Researcher: How does a small helical protein hold on to a surface that mixes oily side chains, strand backbone and charged groups? It has to cover the oily parts without leaving polar groups cut off from water and unpaired. That is the problem posed by this site on a T9SS type A sorting domain-containing protein from Coprobacter.

The target, possibly one domain of that protein, is: MALGLISAFNSFFTSDTKIRYTLSEDVVNANLYIYNMQGTQIKNISGLSGGAGVITINGRELKAGMYIYTLIADGKEVDTKRMILTD

The starting 67-residue minibinder is: DEDDLKKQAETLVSKIREQLKNGDLDTPQLIKRLQTLVKLGRKMKGDKALRKRIKKLMEEVADAANQ

Modeller: The structures here are computed, so every binding effect is a prediction and none is a measurement. The binder's second and third helices lie across the target's strand residues Gly65, Met66, Arg82 and Ile84, and reach its loop residues Phe12, Phe13, Ala64, Thr86 and Asp87. All mutations are in the binder, and each trial is compared with the baseline, the best design so far.

Researcher: Does changing isoleucine 31 to alanine and arginine 42 to lysine make the binder less effective?

Modeller: Yes, it is predicted to be far less effective. In helix 2, Ile31 rests on target Ala64 and Gly65, while Arg42 hydrogen-bonds to the target's Phe12 backbone and lies against its Phe13. The variant has no reliable placement. Alanine offers less nonpolar surface and lysine fewer hydrogen-bond donors, so either could be responsible.

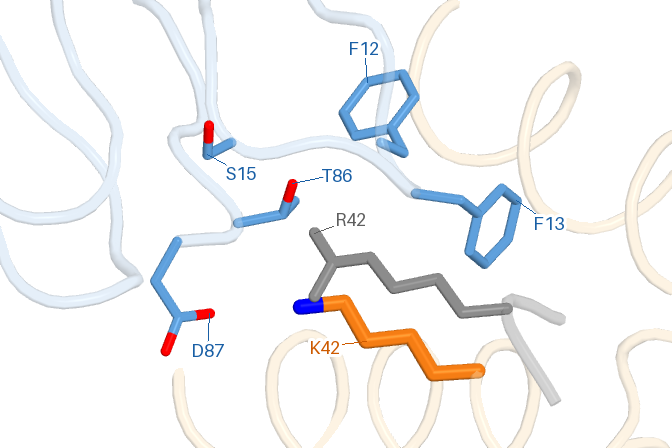
Arginine 42 to lysine near target Phe12, Phe13 and Asp87, with the old side chain gray, the new one orange and target residues blue. These views use one predicted model apiece and draw its polar contacts as dashes; the discussion ignores those that don't recur across predictions.

Researcher: After leucine 25 to phenylalanine and leucine 34 to isoleucine, does the binder attach better?

Modeller: No, it is expected to attach less well. Binder loop residue Leu25 only grazes target Met66, whereas Leu34 in helix 2 sits against target Ile84. Isoleucine branches closer to the backbone and may fit differently, but the new arrangement is uncertain and the two mutations cannot be separated.

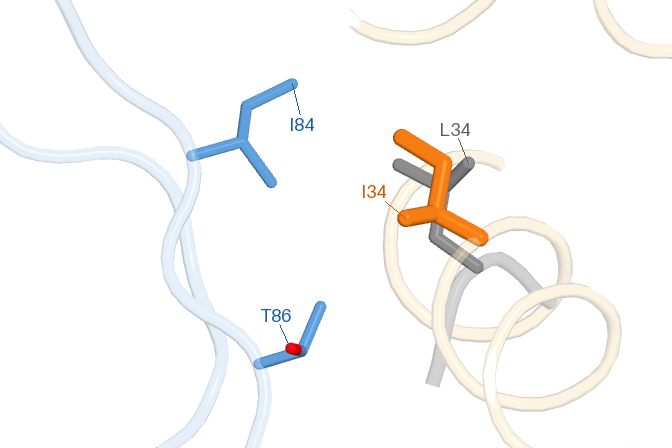
Leucine 34 to isoleucine beside target Ile84 and Thr86.

Researcher: Is glutamine 35 to asparagine enhancing, neutral or detrimental for affinity?

Modeller: Enhancing, in the prediction, and it becomes the baseline. Gln35 in helix 2 touches target Ala64 and hydrogen-bonds to target Asp87. Asn35 lies against target Thr86 and bonds to both the side chain and backbone of that aspartate. Being one carbon shorter seems to position the amide better for this loop. Binder Asn66 also gains contact with target Lys81.

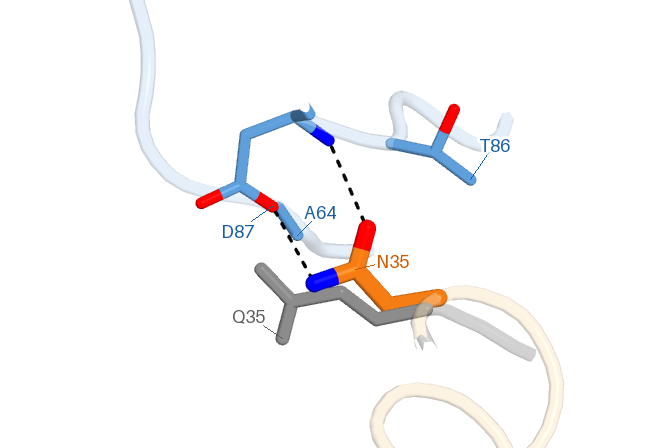
Glutamine 35 to asparagine beside target Ala64, Thr86 and Asp87.

Researcher: How does a variant with leucine 34 to tyrosine, valine 38 to asparagine and lysine 55 to valine compare with the baseline?

Modeller: It is predicted to bind far more weakly. Leu34 covers target Ile84, Val38 meets target Phe12 and Thr86, and Lys55 reaches that phenylalanine from helix 3. No convincing complex emerges for the variant. A bulky ring, a polar amide and a shortened side chain could each disturb this packing.

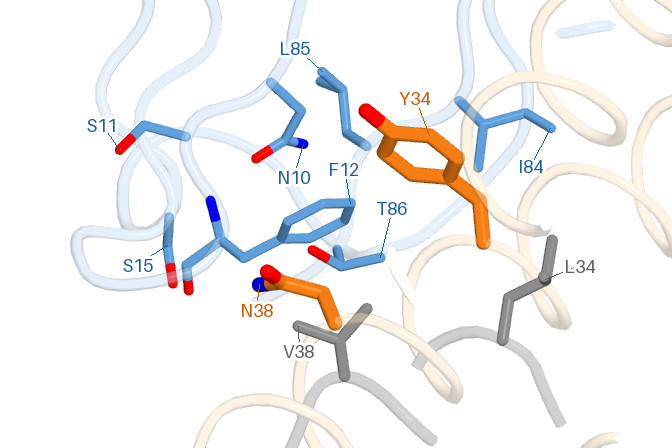
Leucine 34 to tyrosine and valine 38 to asparagine, overlaid on the earlier pose near target Phe12, Ile84 and Thr86.

Researcher: Does leucine 34 to glutamate alone make binding less effective?

Modeller: Yes, far less effective in the prediction. Leucine supplies a hydrocarbon partner for target Ile84, and with glutamate the binder has no dependable position. Bringing a carboxylate against that oily side chain probably strips away its water without offering a compensating partner.

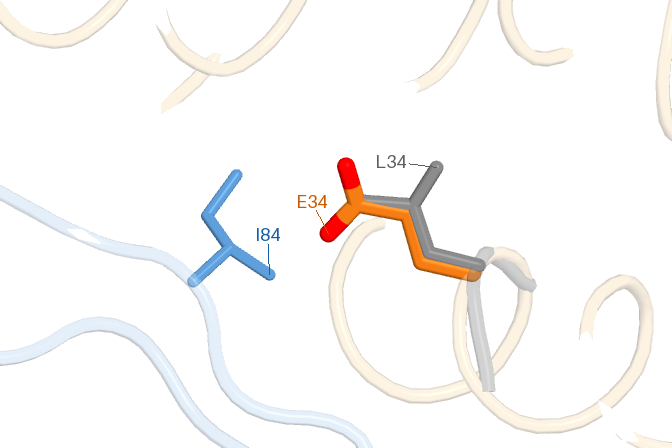
Leucine 34 to glutamate, overlaid on the earlier pose beside target Ile84.

Researcher: Does the binder attach better after alanine 65 to aspartate?

Modeller: No, it is modelled to attach much less well. Binder Ala65, in helix 3, nestles against target Met66 and Arg82, and the variant cannot be placed with confidence. Although arginine could pair with aspartate, the cost of putting a charge beside the methionine may outweigh that attraction.

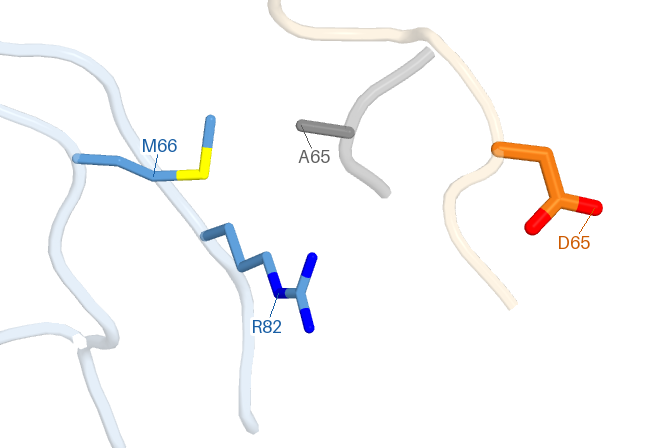
Alanine 65 to aspartate, overlaid on the earlier pose beside target Met66 and Arg82.

Researcher: How would you classify leucine 34 to glutamine, arginine 42 to glutamine and alanine 62 to aspartate together?

Modeller: Strongly detrimental to predicted affinity. In the baseline, Arg42 hydrogen-bonds to target Ser15 and the backbones of target Phe12 and Asp87. Leu34 contacts target Ile84, which Ala62 just brushes. The variant's binding geometry is unresolved. Glutamine may be too short to replace the arginine, and the other mutations put polar groups near the isoleucine.

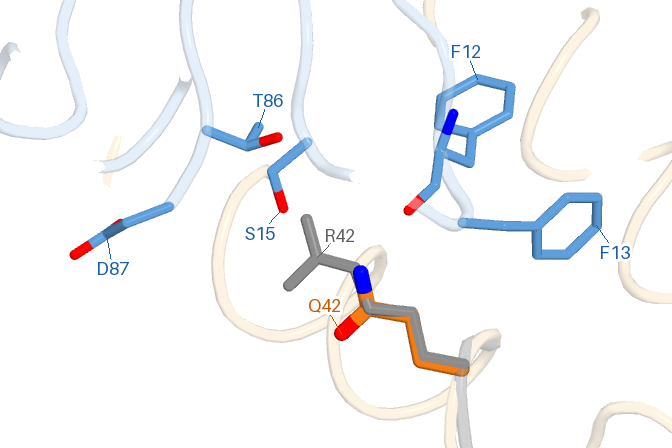
Arginine 42 to glutamine, overlaid on the earlier pose near target Phe12, Ser15 and Asp87.

Researcher: Describe how the asparagine 35 to isoleucine variant binds.

Modeller: Far more weakly than the baseline, by prediction. Isoleucine's side chain cannot make the hydrogen bonds that Asn35 forms with target Asp87, and no trustworthy arrangement takes their place. Together with the glutamine comparison, this suggests that both polarity and length matter here.

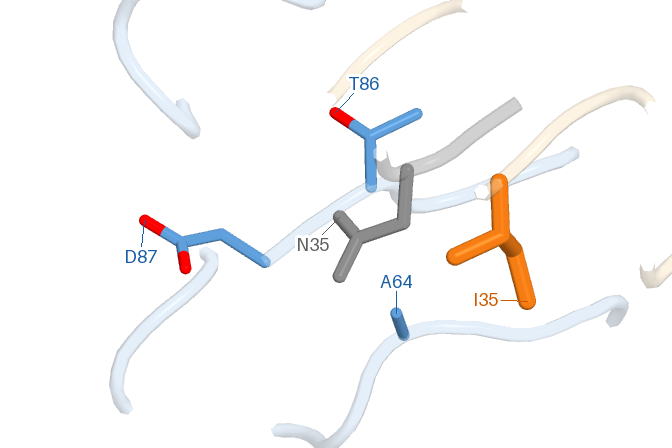
Asparagine 35 to isoleucine near target Ala64, Thr86 and Asp87.

Researcher: Does isoleucine 31 to serine render the binder less effective?

Modeller: Yes, it is expected to be less effective. Serine keeps contact with target Gly65, loses target Ala64 and hydrogen-bonds to the target's Met66 backbone. Binder Asp26 gains a salt bridge to target Arg82, but Asn35 and Asn66 lose their packing against target Thr86 and Lys81, respectively. The new polar contacts apparently do not repay the lost packing.

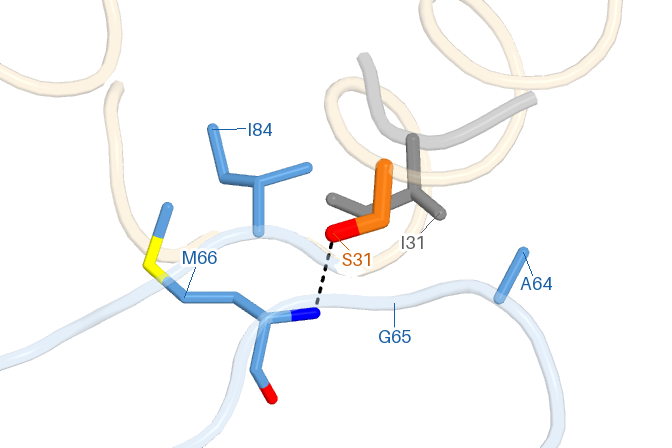
Isoleucine 31 to serine beside target Ala64, Gly65 and Met66.

Researcher: With leucine 25 to methionine and leucine 34 to threonine, does it attach better?

Modeller: No, predicted attachment is about as before, and the baseline stays. Met25 has no lasting target contact, and Thr34 only skims target Ile84 and Thr86. The contacts do not explain why this looser packing is tolerated, but leucine is evidently not indispensable at position 34.

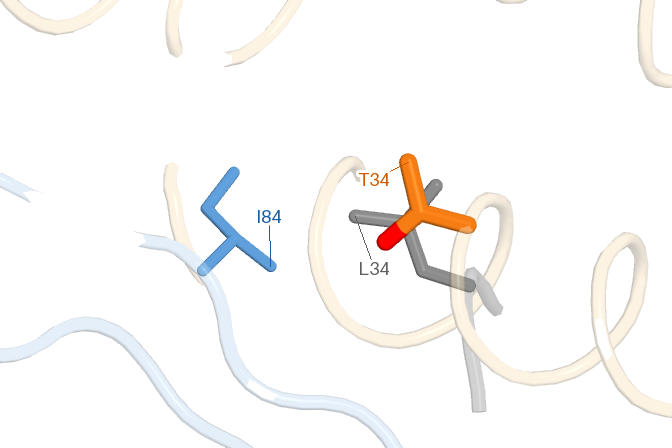
Leucine 34 to threonine beside target Ile84.

Researcher: Classify leucine 25 to tyrosine, isoleucine 31 to glutamine and asparagine 66 to leucine: enhancing, neutral or detrimental?

Modeller: Detrimental to computed affinity. Tyr25 still only grazes target Met66, and Gln31 keeps its packing while adding a hydrogen bond to the target's Leu85 backbone. Leu66 touches target Arg82 but loses the bond to its backbone and the contact with target Lys81. Binder Asn35 loses target Thr86 and its bond to the target's Asp87 backbone. Those losses may dominate, even though binder Met58 and Ala62 now meet target Ile84.

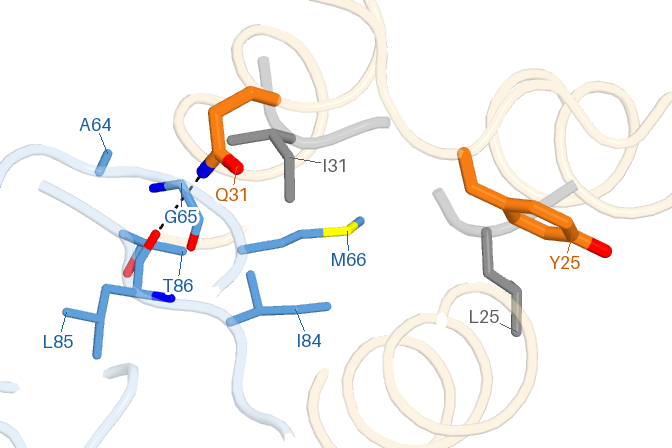
Isoleucine 31 to glutamine and leucine 25 to tyrosine near target Ala64, Gly65, Met66 and Leu85.

Researcher: How does binding compare after isoleucine 31 to valine and alanine 65 to valine?

Modeller: It is predicted to be tighter, and both mutations enter the baseline. Val31 keeps target Ala64 and Gly65 and adds target Ile84. Binder Val65 retains target Arg82 but leaves target Met66. Elsewhere, Asp26 forms a salt bridge with that arginine, Leu30 takes over from Val61 against target Ile84, and Arg42 loses its bond to the target's Asp87 backbone. Small nonpolar adjustments seem to seat the helices better, though neither valine can take sole credit.

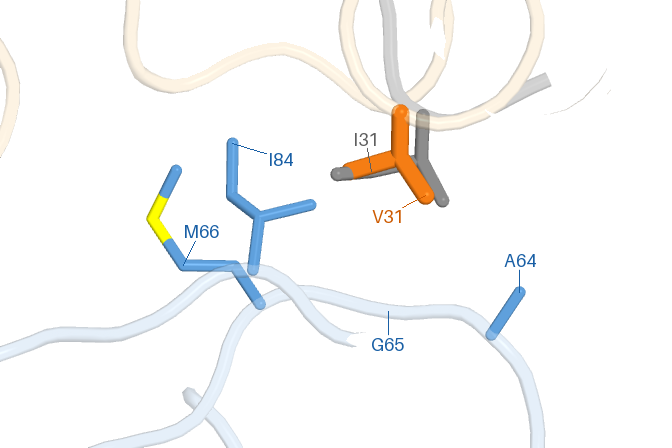
Isoleucine 31 to valine beside target Ala64, Gly65 and Ile84.

Researcher: Do aspartate 26 to asparagine, leucine 30 to aspartate and lysine 39 to tyrosine make it less effective?

Modeller: Yes, predicted binding is less effective. The binder gives up salt bridges from Asp26 to target Arg82 and from Lys39 to target Asp87, along with Leu30's contact with target Ile84. None of the replacements finds a steady partner. Binder Ile54 shifts from target Phe12 to Phe13, and added contacts from Asn35 and Arg42 to target Asp87 apparently cannot compensate.

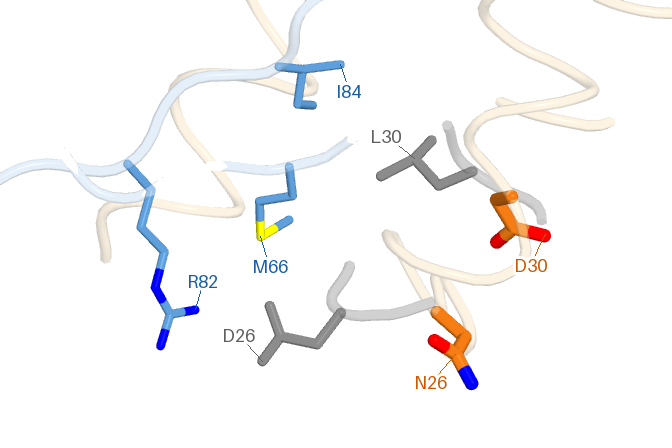
Aspartate 26 to asparagine and leucine 30 to aspartate near target Met66, Arg82 and Ile84.

Researcher: Does it attach better after threonine 27 to proline?

Modeller: No, it is expected to attach about as before, so threonine stays. Thr27 has no steady target contact, whereas Pro27 meets target Met66, as binder Val65 now does. The salt bridge from Asp26 to target Arg82 disappears, perhaps cancelling the gain. Proline is probably tolerated because this is the start of helix 2, where the helix does not need its backbone NH.

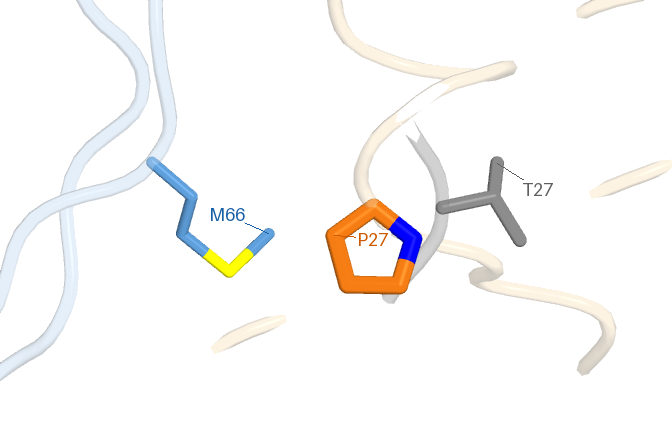
Threonine 27 to proline beside target Met66.

Researcher: Is asparagine 66 to glutamine enhancing, neutral or detrimental?

Modeller: Detrimental, according to the prediction. Near the end of helix 3, Asn66 contacts target Lys81 and Arg82 and bonds to the latter's backbone. Gln66 keeps the lysine contact but reaches over to target Ala8, hydrogen-bonding to its backbone and to target Tyr69. Binder Val65 gains a backbone hydrogen bond to target Arg82 and contacts with target Met83 and Ile84. With such gains, the contacts do not readily explain the decline, though asparagine's particular geometry may matter.

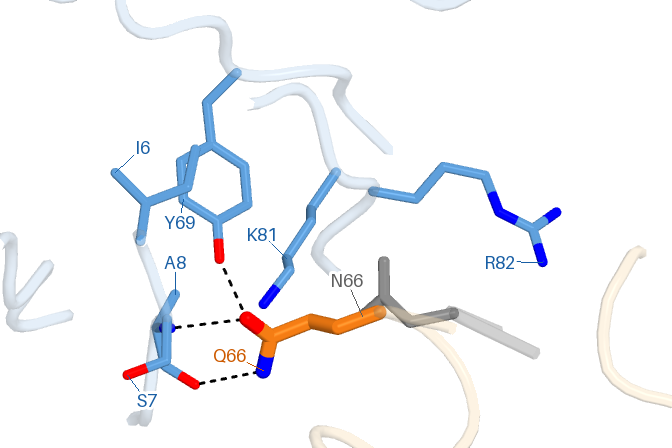
Asparagine 66 to glutamine among target Ala8, Tyr69, Lys81 and Arg82.

Researcher: Describe binding with leucine 30 to threonine, valine 38 to isoleucine and valine 61 to alanine.

Modeller: It is modelled as weaker than the baseline. Thr30 loses leucine's contact with target Ile84, while Ile38 still meets target Phe12 and position 61 remains marginal. Binder Val65 gains target Ile84, and Val31 loses target Ala64. Reduced packing along helix 2 is a plausible cause, but this trial isolates no single mutation.

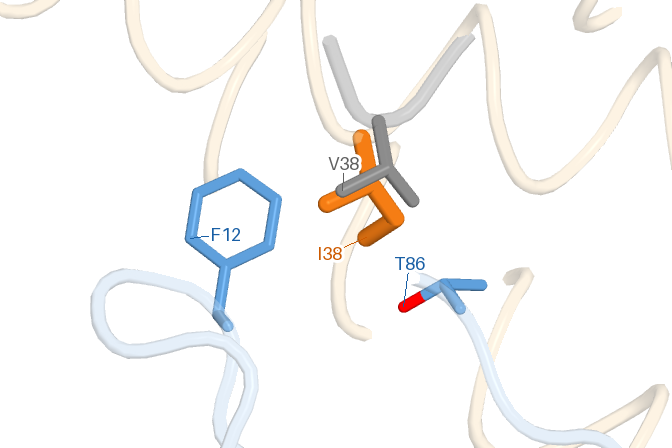
Valine 38 to isoleucine beside target Phe12 and Thr86.

Researcher: Do leucine 25 to phenylalanine, methionine 58 to histidine and valine 61 to alanine render the binder less effective?

Modeller: No, it is predicted to be more effective, and all three join the baseline. In helix 3, Met58 touches target Asn10. His58 keeps that contact, lies against target Ile84 and hydrogen-bonds to its backbone. Phe25 has no steady contact, and Ala61 remains marginal. Binder Thr27 and Val65 gain target Met66, and Arg42 regains the target's Asp87 backbone. Meanwhile, Asp26 loses its salt bridge, and Leu30 and Val31 ease off target Ile84 and Ala64, respectively. A ring that both packs and hydrogen-bonds is an attractive explanation, but histidine is not tested alone.

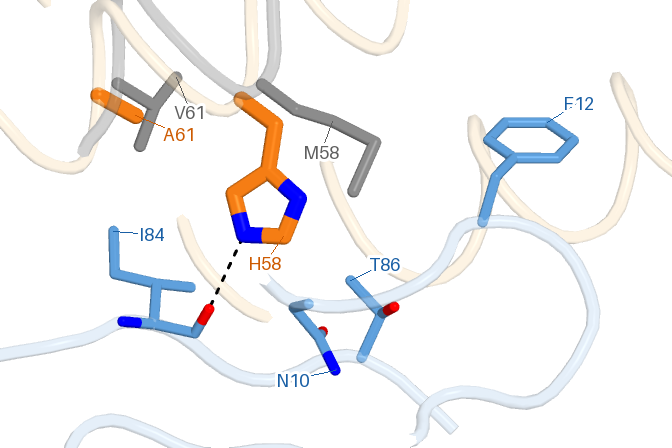
Methionine 58 to histidine and valine 61 to alanine near target Asn10, Phe12 and Ile84.

Researcher: After leucine 30 to threonine, isoleucine 54 to valine and lysine 55 to glutamate, is attachment better?

Modeller: No, predicted attachment is poorer. Val54 and Glu55 still touch target Phe12, while Thr30 loses a faint contact with target Ile84. Binder Asp26 and Val31 replace Thr27 against target Met66, and Asp26 recovers its salt bridge, but Arg42 loses the target's Asp87 backbone. A smaller side chain and a reversed charge may cover the phenylalanine less well, although the contacts leave the cause open.

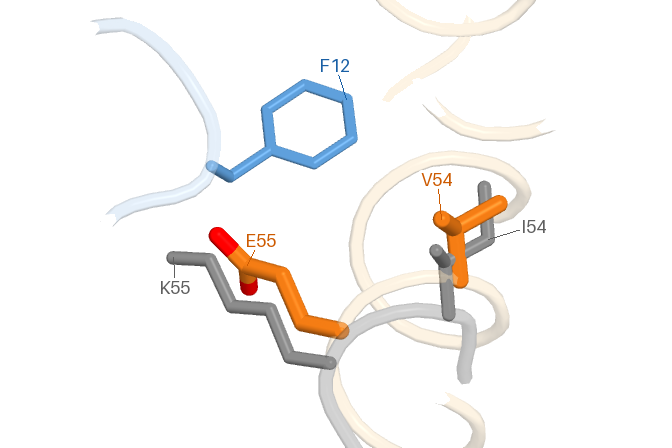
Lysine 55 to glutamate and isoleucine 54 to valine beside target Phe12.

Researcher: How would you classify arginine 51 to lysine?

Modeller: Detrimental to predicted affinity. Both side chains reach target Phe12 and Phe13 from helix 3. Binder Leu34 gains target Thr86, while His58 loses its packing against target Ile84. Since the charge is unchanged, arginine's flat guanidinium group may simply suit the aromatic rings better.

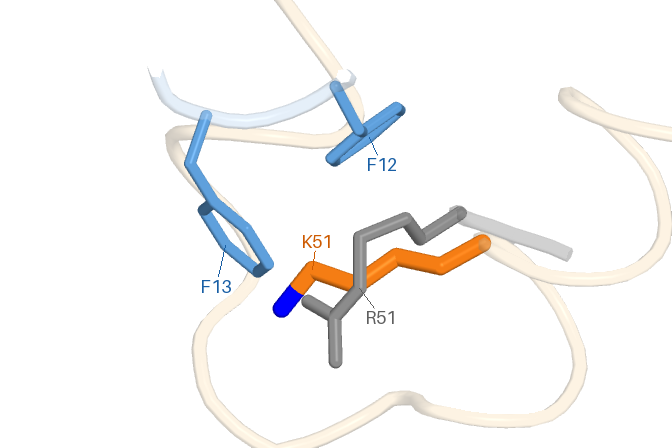
Arginine 51 to lysine beside target Phe12 and Phe13.

Researcher: Which design comes out best overall?

Modeller: It carries glutamine 35 to asparagine, isoleucine 31 to valine, alanine 65 to valine, leucine 25 to phenylalanine, methionine 58 to histidine and valine 61 to alanine. It is predicted to bind far better than the start, with a confidently modelled interface.

Its sequence is: DEDDLKKQAETLVSKIREQLKNGDFDTPQLVKRLNTLVKLGRKMKGDKALRKRIKKLHEEAADAVNQ

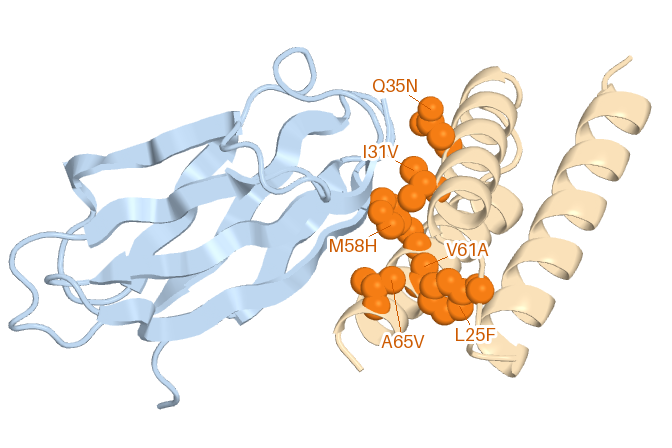
The whole final complex, with the target pale blue, the binder pale orange and side chains that differ from the start as orange spheres.

Researcher: What does this target want from a binder?

Modeller: The predictions favor modestly sized nonpolar side chains over the target's Gly65, Met66 and Ile84, supplied by binder Val31, Leu34 and Val65. Around the target's Phe12 and Phe13, they favor Val38 and Ile54 alongside the long side chains of Arg42, Arg51 and Lys55.

They also favor polar groups placed to meet the target's backbone: binder Asn35 at target Asp87, Arg42 at target Phe12 and Asp87, and Asn66 at target Arg82. Binder His58 at target Ile84 and the Lys39 salt bridge to target Asp87 belong to the favored interface too, although their support, like that for Arg42, comes from combined mutations.

The predictions argue against acidic residues at binder positions 34 and 65, serine at 31, isoleucine at 35, lengthening either interface asparagine to glutamine, and lysine in place of Arg51. An extra hydrogen bond or salt bridge does not by itself improve predicted binding, so judge each one alongside the packing and backbone bonds it displaces.